The target is a cyanovirin-N domain-containing protein from Coniochaeta, or possibly one domain of it: MTPSLNQIARLILVFAPIAAKGQASPSPTSCADGHFIGSCAYPGLRFVDHALGMYCLNDNTAVFGYNWTWLDLDKCLTNNDGKLTPSSIGDYSSSCFNCNVSYISGVHLTCDCWNMAGTNQLQASVDLNSVIYNTNGAMGCCDQLGNKTWKGPQAG

The starting design is an 86-residue minibinder: QKIYDKNNPKDRKEVAELILKRIKKVVKKLKEKGEDEKLKKFVEITGTEEGINKMINAIFKDSDKFTEDEVLERIGAMLRLLLKRL

Here is the predicted structure of the unmutated complex.
Amino acid sequence: MTPSLNQIARLILVFAPIAAKGQASPSPTSCADGHFIGSCAYPGLRFVDHALGMYCLNDNTAVFGYNWTWLDLDKCLTNNDGKLTPSSIGDYSSSCFNCNVSYISGVHLTCDCWNMAGTNQLQASVDLNSVIYNTNGAMGCCDQLGNKTWKGPQAG
Amino acid sequence: QKIYDKNNPKDRKEVAELILKRIKKVVKKLKEKGEDEKLKKFVEITGTEEGINKMINAIFKDSDKFTEDEVLERIGAMLRLLLKRL
């Protein structure tokens, strides 16, 4: 069953006001709150495309209160002249490549990022614990909040 | 791959055995590190039938059925996160 043109048009109109909401570019200091590793099980992290996923503690303290959460790092980080920098505008992935998340010594995103002139790729690394926080089981960054999932990660 | 069903008594017993195997590793590690207060709290929570049943229910809170790999990952996350609260 394909949706009608009217259903598609109504869906687009609903999304338009939401899309305009995220226009502001915060200063670097407004994105300076992290500390997720104290309440998230980062050794089991998954990194798929731009999304970071793991189990994090939520506010339910009565019983083992945790859930899986996905945060799109492309909403958290920008490439500032070859350097991964916190930003609610994000979009690091348009000019950073070969990205990997490691948790050997803290939790770091490492990429090859183009400089502003577009002449060199520089190795860039950012400590995600300075960027990502956990609110009630959802990882977040700046004014961006990830989701909680009902079934946890995909296998494989 | 084995699929565990929380409503199957045999499967619940097998999951409990997987949980207990991981608990033994955590206890050994806490003893080796001399974390006596954390060890006491950990055993108070995990060392009872009620505690084990709560852990099984937490593993299956989102679905009645998970594969063995999914169960093992949830056990690992659950115990790591418990230690962070303690």

The binder's third helix rests against target Phe64, and the loop after it reaches target Trp150. Its fourth helix runs across target Tyr55, Leu57 and Tyr66 and alongside target residues 37 to 43. All complexes here are computer models, and every binding outcome is a prediction drawn from them, not a measurement. Each mutant is compared with the parent, the best design so far.

## K54F

Binder Lys54, in the third helix, lies against target Phe64. What does an aromatic ring do here?

Result: Predicted affinity decreases sharply. Aromatic rings often pair well, but this mutant has no reliable pose, so the cause is unclear.

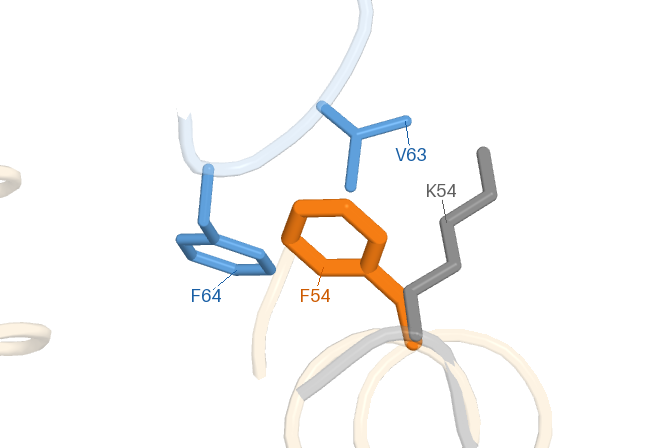
K54F overlaid on the parent's pose near target Val63 and Phe64, with the old side chain gray, the new one orange and target residues blue. In every panel, a dashed line is a polar contact in that particular model; some don't hold up in repeat predictions, and the text doesn't count them.

## M55L+K84M

Binder Met55 touches target Phe64, while Lys84, in the fourth helix, contacts target Ser39 and hydrogen-bonds to the Ile37 backbone. How do leucine and methionine compare?

Result: Computed binding goes down. Leu55 still meets Phe64, and Met84 touches target Ser39, Cys40 and Tyr42 but loses the hydrogen bond. That bond may matter, though either substitution could be responsible.

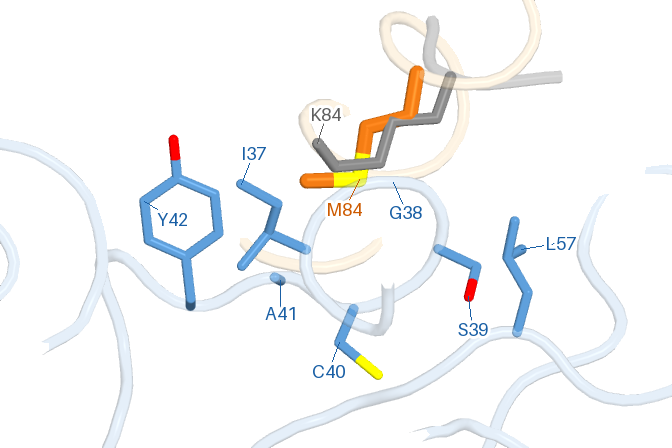
K84M beside target Ile37, Ser39, Cys40 and Tyr42.

## R85H

Binder Arg85 leans on target Leu57 and hydrogen-bonds to the Asn58 and Gly65 backbones. Can histidine stand in?

Result: The predicted effect is strongly negative, and no convincing pose emerges. Histidine probably lacks the reach to bridge those backbone groups.

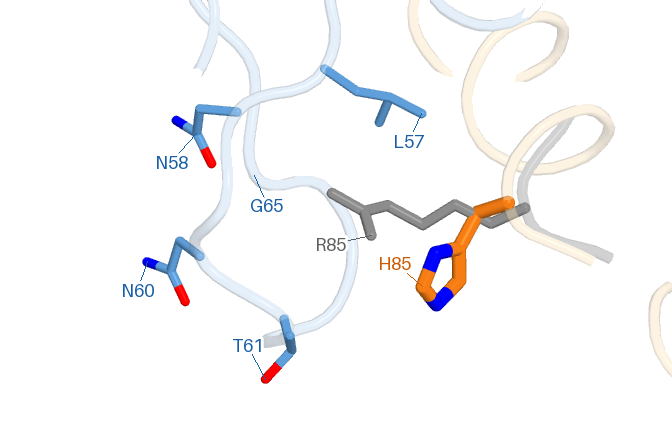
R85H with target Leu57, Asn58 and Gly65.

## D62N+R74I

Binder Asp62, in the loop, touches target Trp150, and Arg74, in the fourth helix, both contacts and hydrogen-bonds to target Tyr55. What if both lose their charge?

Result: The pair brings a large predicted loss and an uncertain pose. Isoleucine cannot supply arginine's side-chain hydrogen bond, but the two effects cannot be separated.

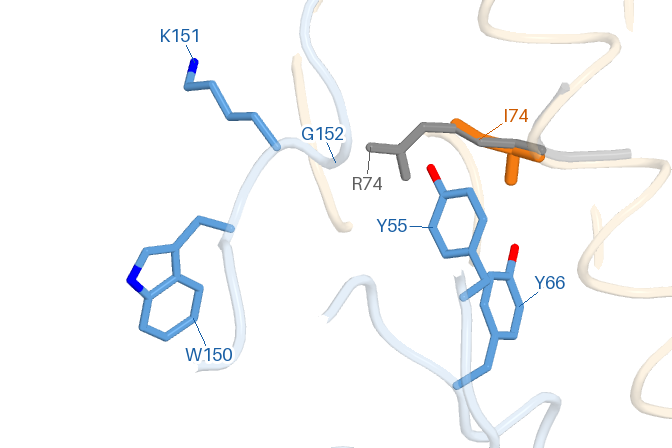
R74I overlaid on the parent's pose near target Tyr55, Tyr66 and Trp150.

## A77V

Binder Ala77 faces target Tyr55 from the fourth helix. What do two extra methyl groups do?

Result: Computed binding goes down steeply, with no dependable placement. Valine branches next to the backbone and may crowd a close fit.

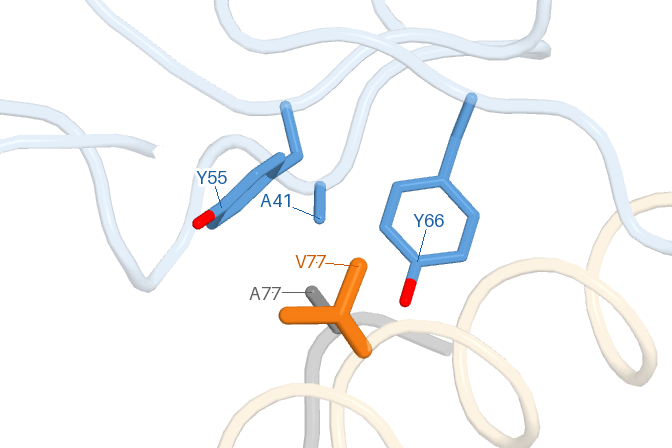
A77V among target Ala41, Tyr55 and Tyr66.

## D62F+A77L

Binder Asp62 sits against target Trp150, and Ala77 against target Tyr55. How do larger hydrophobic residues fare at both?

Result: This combination is predicted to be very harmful, and the pose is unresolved. Crowding at 77 would agree with the valine mutant, although Phe62 may contribute.

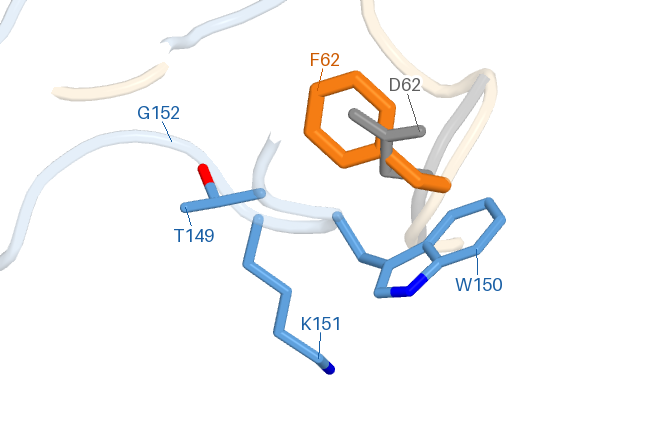
D62F overlaid on the parent's pose beside target Trp150 and Lys151.

## Y4L+S63E

Neither binder Tyr4, in the first strand, nor Ser63, in the loop, touches the target consistently. Does changing them matter?

Result: Predicted affinity increases, and this mutant becomes the parent. Glu63 forms a salt bridge with target Lys151, and binder Leu81 adds contact with target Cys56. Leu4 makes no lasting contact, so the charge pair is the likelier explanation, though neither substitution is tested alone.

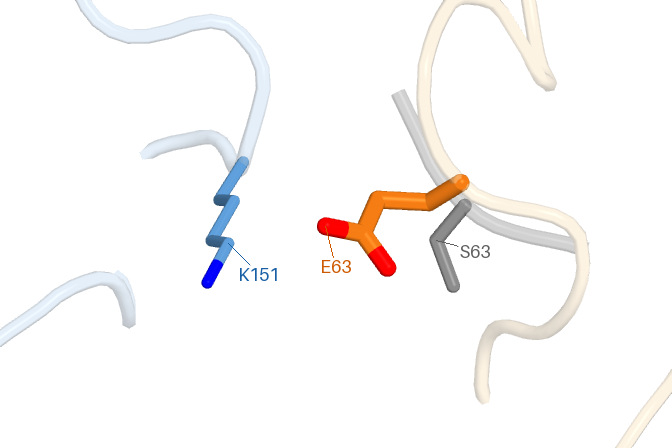
S63E next to target Lys151.

## A77P

What happens when binder Ala77, against target Tyr55, becomes proline?

Result: The substitution is predicted to be harmless but no real improvement, so the parent stays. Pro77 keeps the Tyr55 contact while contacts elsewhere reshuffle. Proline usually strains helices, but its compact ring may fit where branched side chains do not.

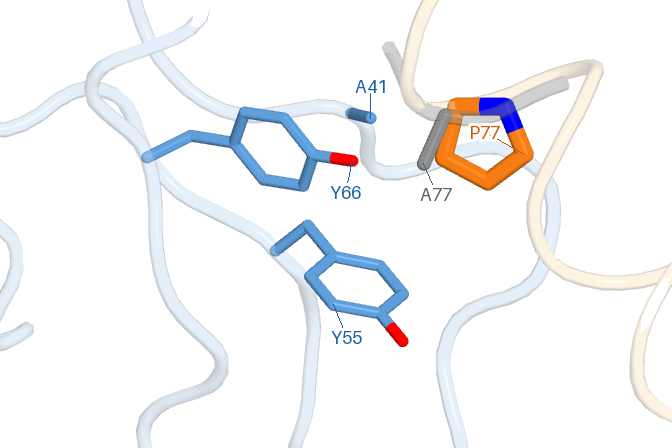
A77P with target Ala41, Tyr55 and Tyr66.

## K54R+D62S

Binder Lys54 touches target Phe64, and Asp62 touches target Trp150. How do arginine and serine perform there?

Result: The predicted effect is negative. Both contacts persist, and Ser62 even hydrogen-bonds to the Trp150 backbone. However, binder Glu70 leaves target Gln154, and binder Leu81 leaves target Cys56. A local bond may not offset losses elsewhere.

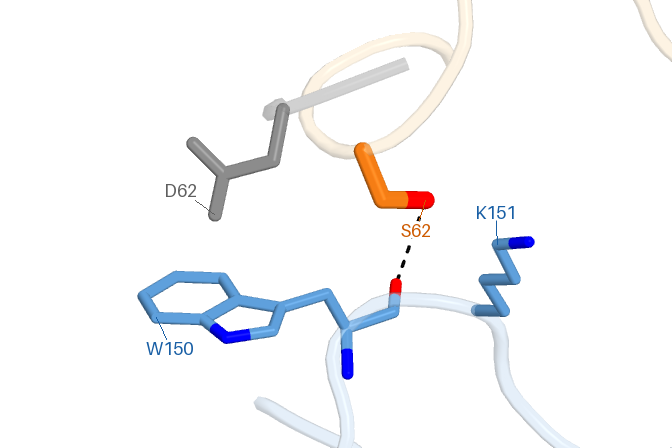
D62S beside target Trp150 and Lys151.

## E63Q+R85E

Binder Glu63 pairs with target Lys151, while Arg85 contacts target Leu57 and bonds to the Asn58 and Gly65 backbones. What follows from neutralizing one charge and reversing the other?

Result: Predicted affinity decreases. Gln63 still touches Lys151 and Glu85 still touches Leu57, but the salt bridge and backbone bonds disappear. Glutamate cannot donate hydrogen bonds to carbonyls as arginine does. Either loss could explain the decline.

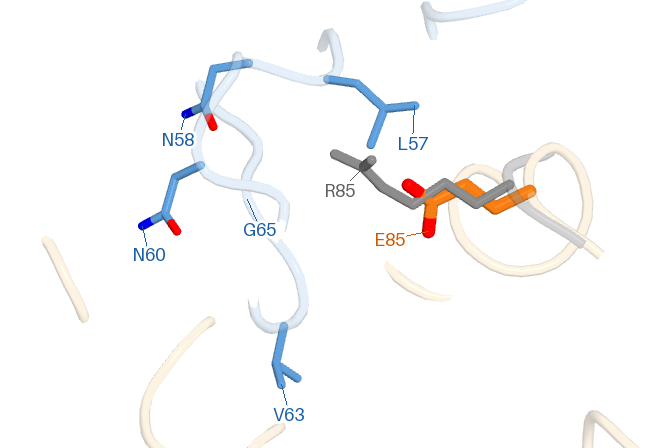
R85E near target Leu57, Asn58 and Gly65.

## L81F

Binder Leu81, in the fourth helix, nestles among target Cys40, Ala41, Tyr55, Cys56, Leu57 and Tyr66. How does phenylalanine suit this pocket?

Result: Computed binding goes far down, and the mutant finds no trustworthy pose. Leucine probably fills the space already, leaving little room for a rigid ring.

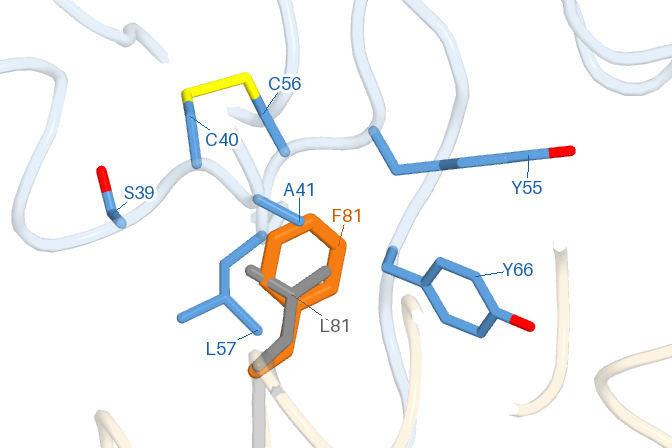
L81F overlaid on the parent's pose among target Cys40, Ala41, Tyr55, Leu57 and Tyr66.

## A58M

Binder Ala58, in the third helix, meets target Phe64. What does a long, flexible side chain change?

Result: The predicted loss is large. Met58 reaches both Phe64 and target Tyr66, but the binder shifts. Its Lys54 leaves Phe64, and its Glu73 and Arg74 stop packing against target Tyr55. The added bulk seems to act as a wedge.

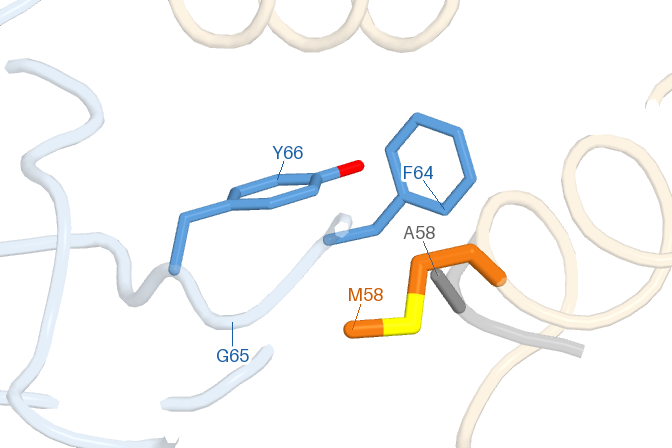
A58M beside target Phe64, Gly65 and Tyr66.

## R74P

Binder Arg74 rests on target Tyr55 and hydrogen-bonds to it, to the target's Lys151 backbone and, through its own backbone, to target Tyr66. How does proline fare here?

Result: Predicted affinity decreases greatly. Pro74 only touches Tyr66, and new contacts from binder Phe66 and Glu70 to Lys151 do not compensate. The lost hydrogen bonds are a likely cause, perhaps along with helix strain.

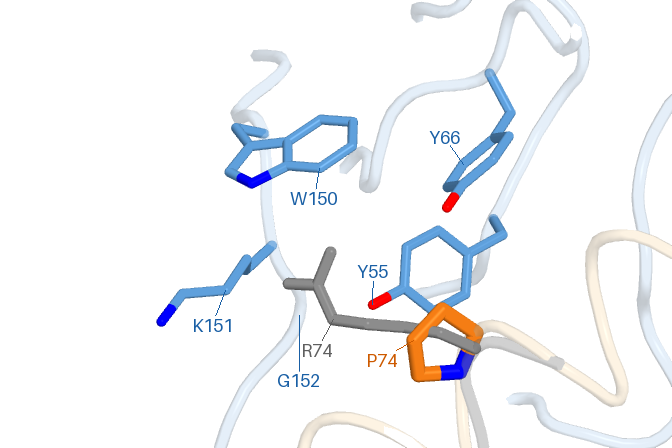
R74P with target Tyr55, Tyr66 and Lys151.

## R80F

Binder Arg80, in the fourth helix, contacts target Pro43. What is the effect of phenylalanine?

Result: The substitution is predicted to be helpful and carries forward into the new parent. Phe80 covers target Ala41, Tyr42 and Pro43, a largely nonpolar patch that plausibly suits a ring better than a charge.

The pose also shifts. Binder Lys61 meets target Val63, and binder Phe66 and Glu70 meet target Lys151. Binder Lys54 and Met55 leave target Phe64, and Arg74 loses its hydrogen bond to target Tyr55.

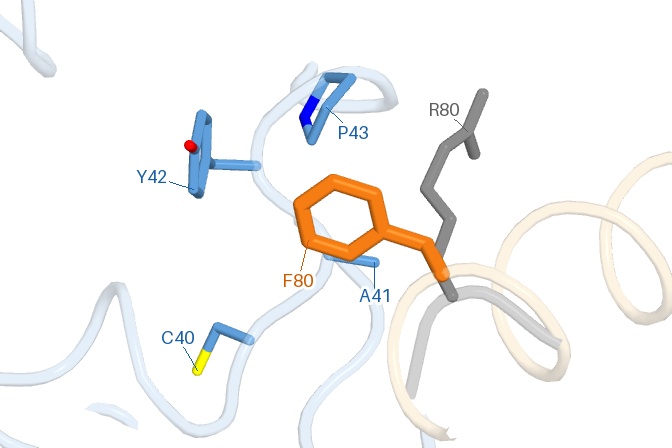
R80F beside target Ala41, Tyr42 and Pro43.

## R74L

Binder Arg74 now lies against target Tyr55 and Tyr66, bonding to the target's Trp150 backbone and, through its own backbone, to Tyr66. Can leucine take its place?

Result: Computed binding goes down. Leu74 touches both tyrosines but makes neither hydrogen bond. The binder shifts, gaining backbone bonds to Tyr66 elsewhere while its Ala77 and Met78 lose contact with that ring. Packing alone seems insufficient at 74.

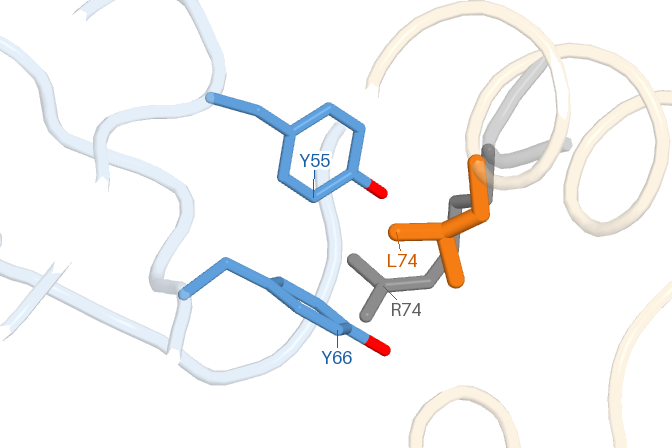
R74L near target Tyr55 and Tyr66, with the parent overlaid on the mutant's pose.

## G76D

Binder Gly76, in the fourth helix, has no regular contact with the target. What does aspartate do here?

Result: The predicted effect is neutral, and the parent is retained. Asp76 also makes no lasting contact, which may explain why little changes, although binder Glu70 loses its salt bridge to target Lys151.

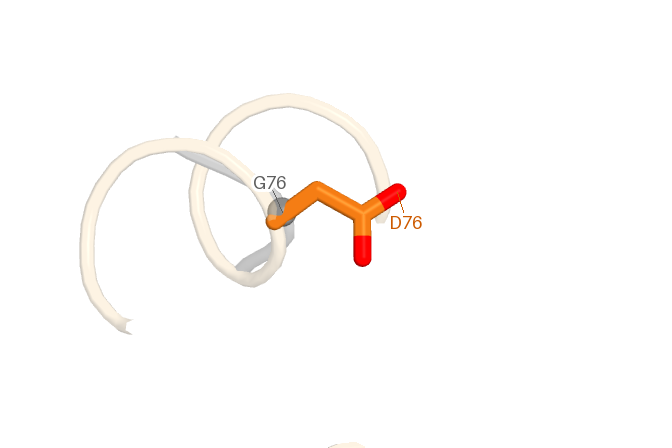
G76D, with no target residue close enough to draw.

## The final design

The best design is Y4L+S63E+R80F, a large predicted gain over the start, with a confidently modeled interface: QKILDKNNPKDRKEVAELILKRIKKVVKKLKEKGEDEKLKKFVEITGTEEGINKMINAIFKDEDKFTEDEVLERIGAMLFLLLKRL

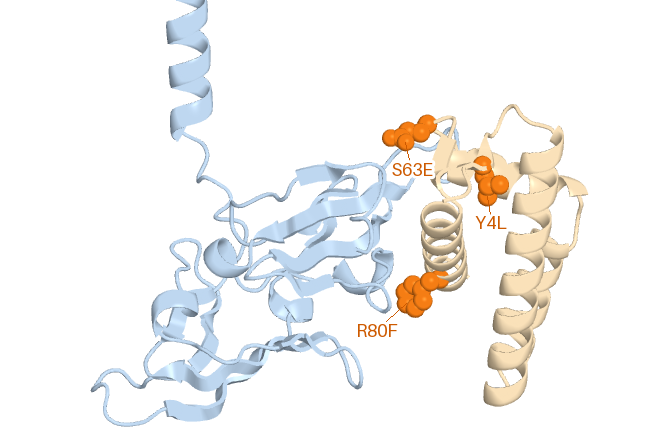
The final complex, with the target pale blue, the binder pale orange and the substituted side chains as orange spheres.

## What this target wants

The predictions favor a closely fitted fourth helix. Binder Leu81 sits in the pocket by target Leu57 and Tyr66, Met78 meets target Phe64 and Tyr66, and an aromatic ring at 80 covers target Ala41 to Pro43. Binder positions 58 and 77 are best kept compact, against target Phe64 and Tyr55 respectively.

Around this core, the models favor arginine at binder 74, where it both packs and hydrogen-bonds, and at 85, although Arg85 retains only its contact with target Leu57 in the final pose. Binder glutamates at 63 and 70 pair with target Lys151, and Glu73 with target Arg46, though none is tested alone.

The predictions argue against extra bulk at binder 58 and 81, branched side chains at 77, phenylalanine at 54, and giving up either arginine. A new contact appears worthwhile only when the rest of the interface can accommodate it.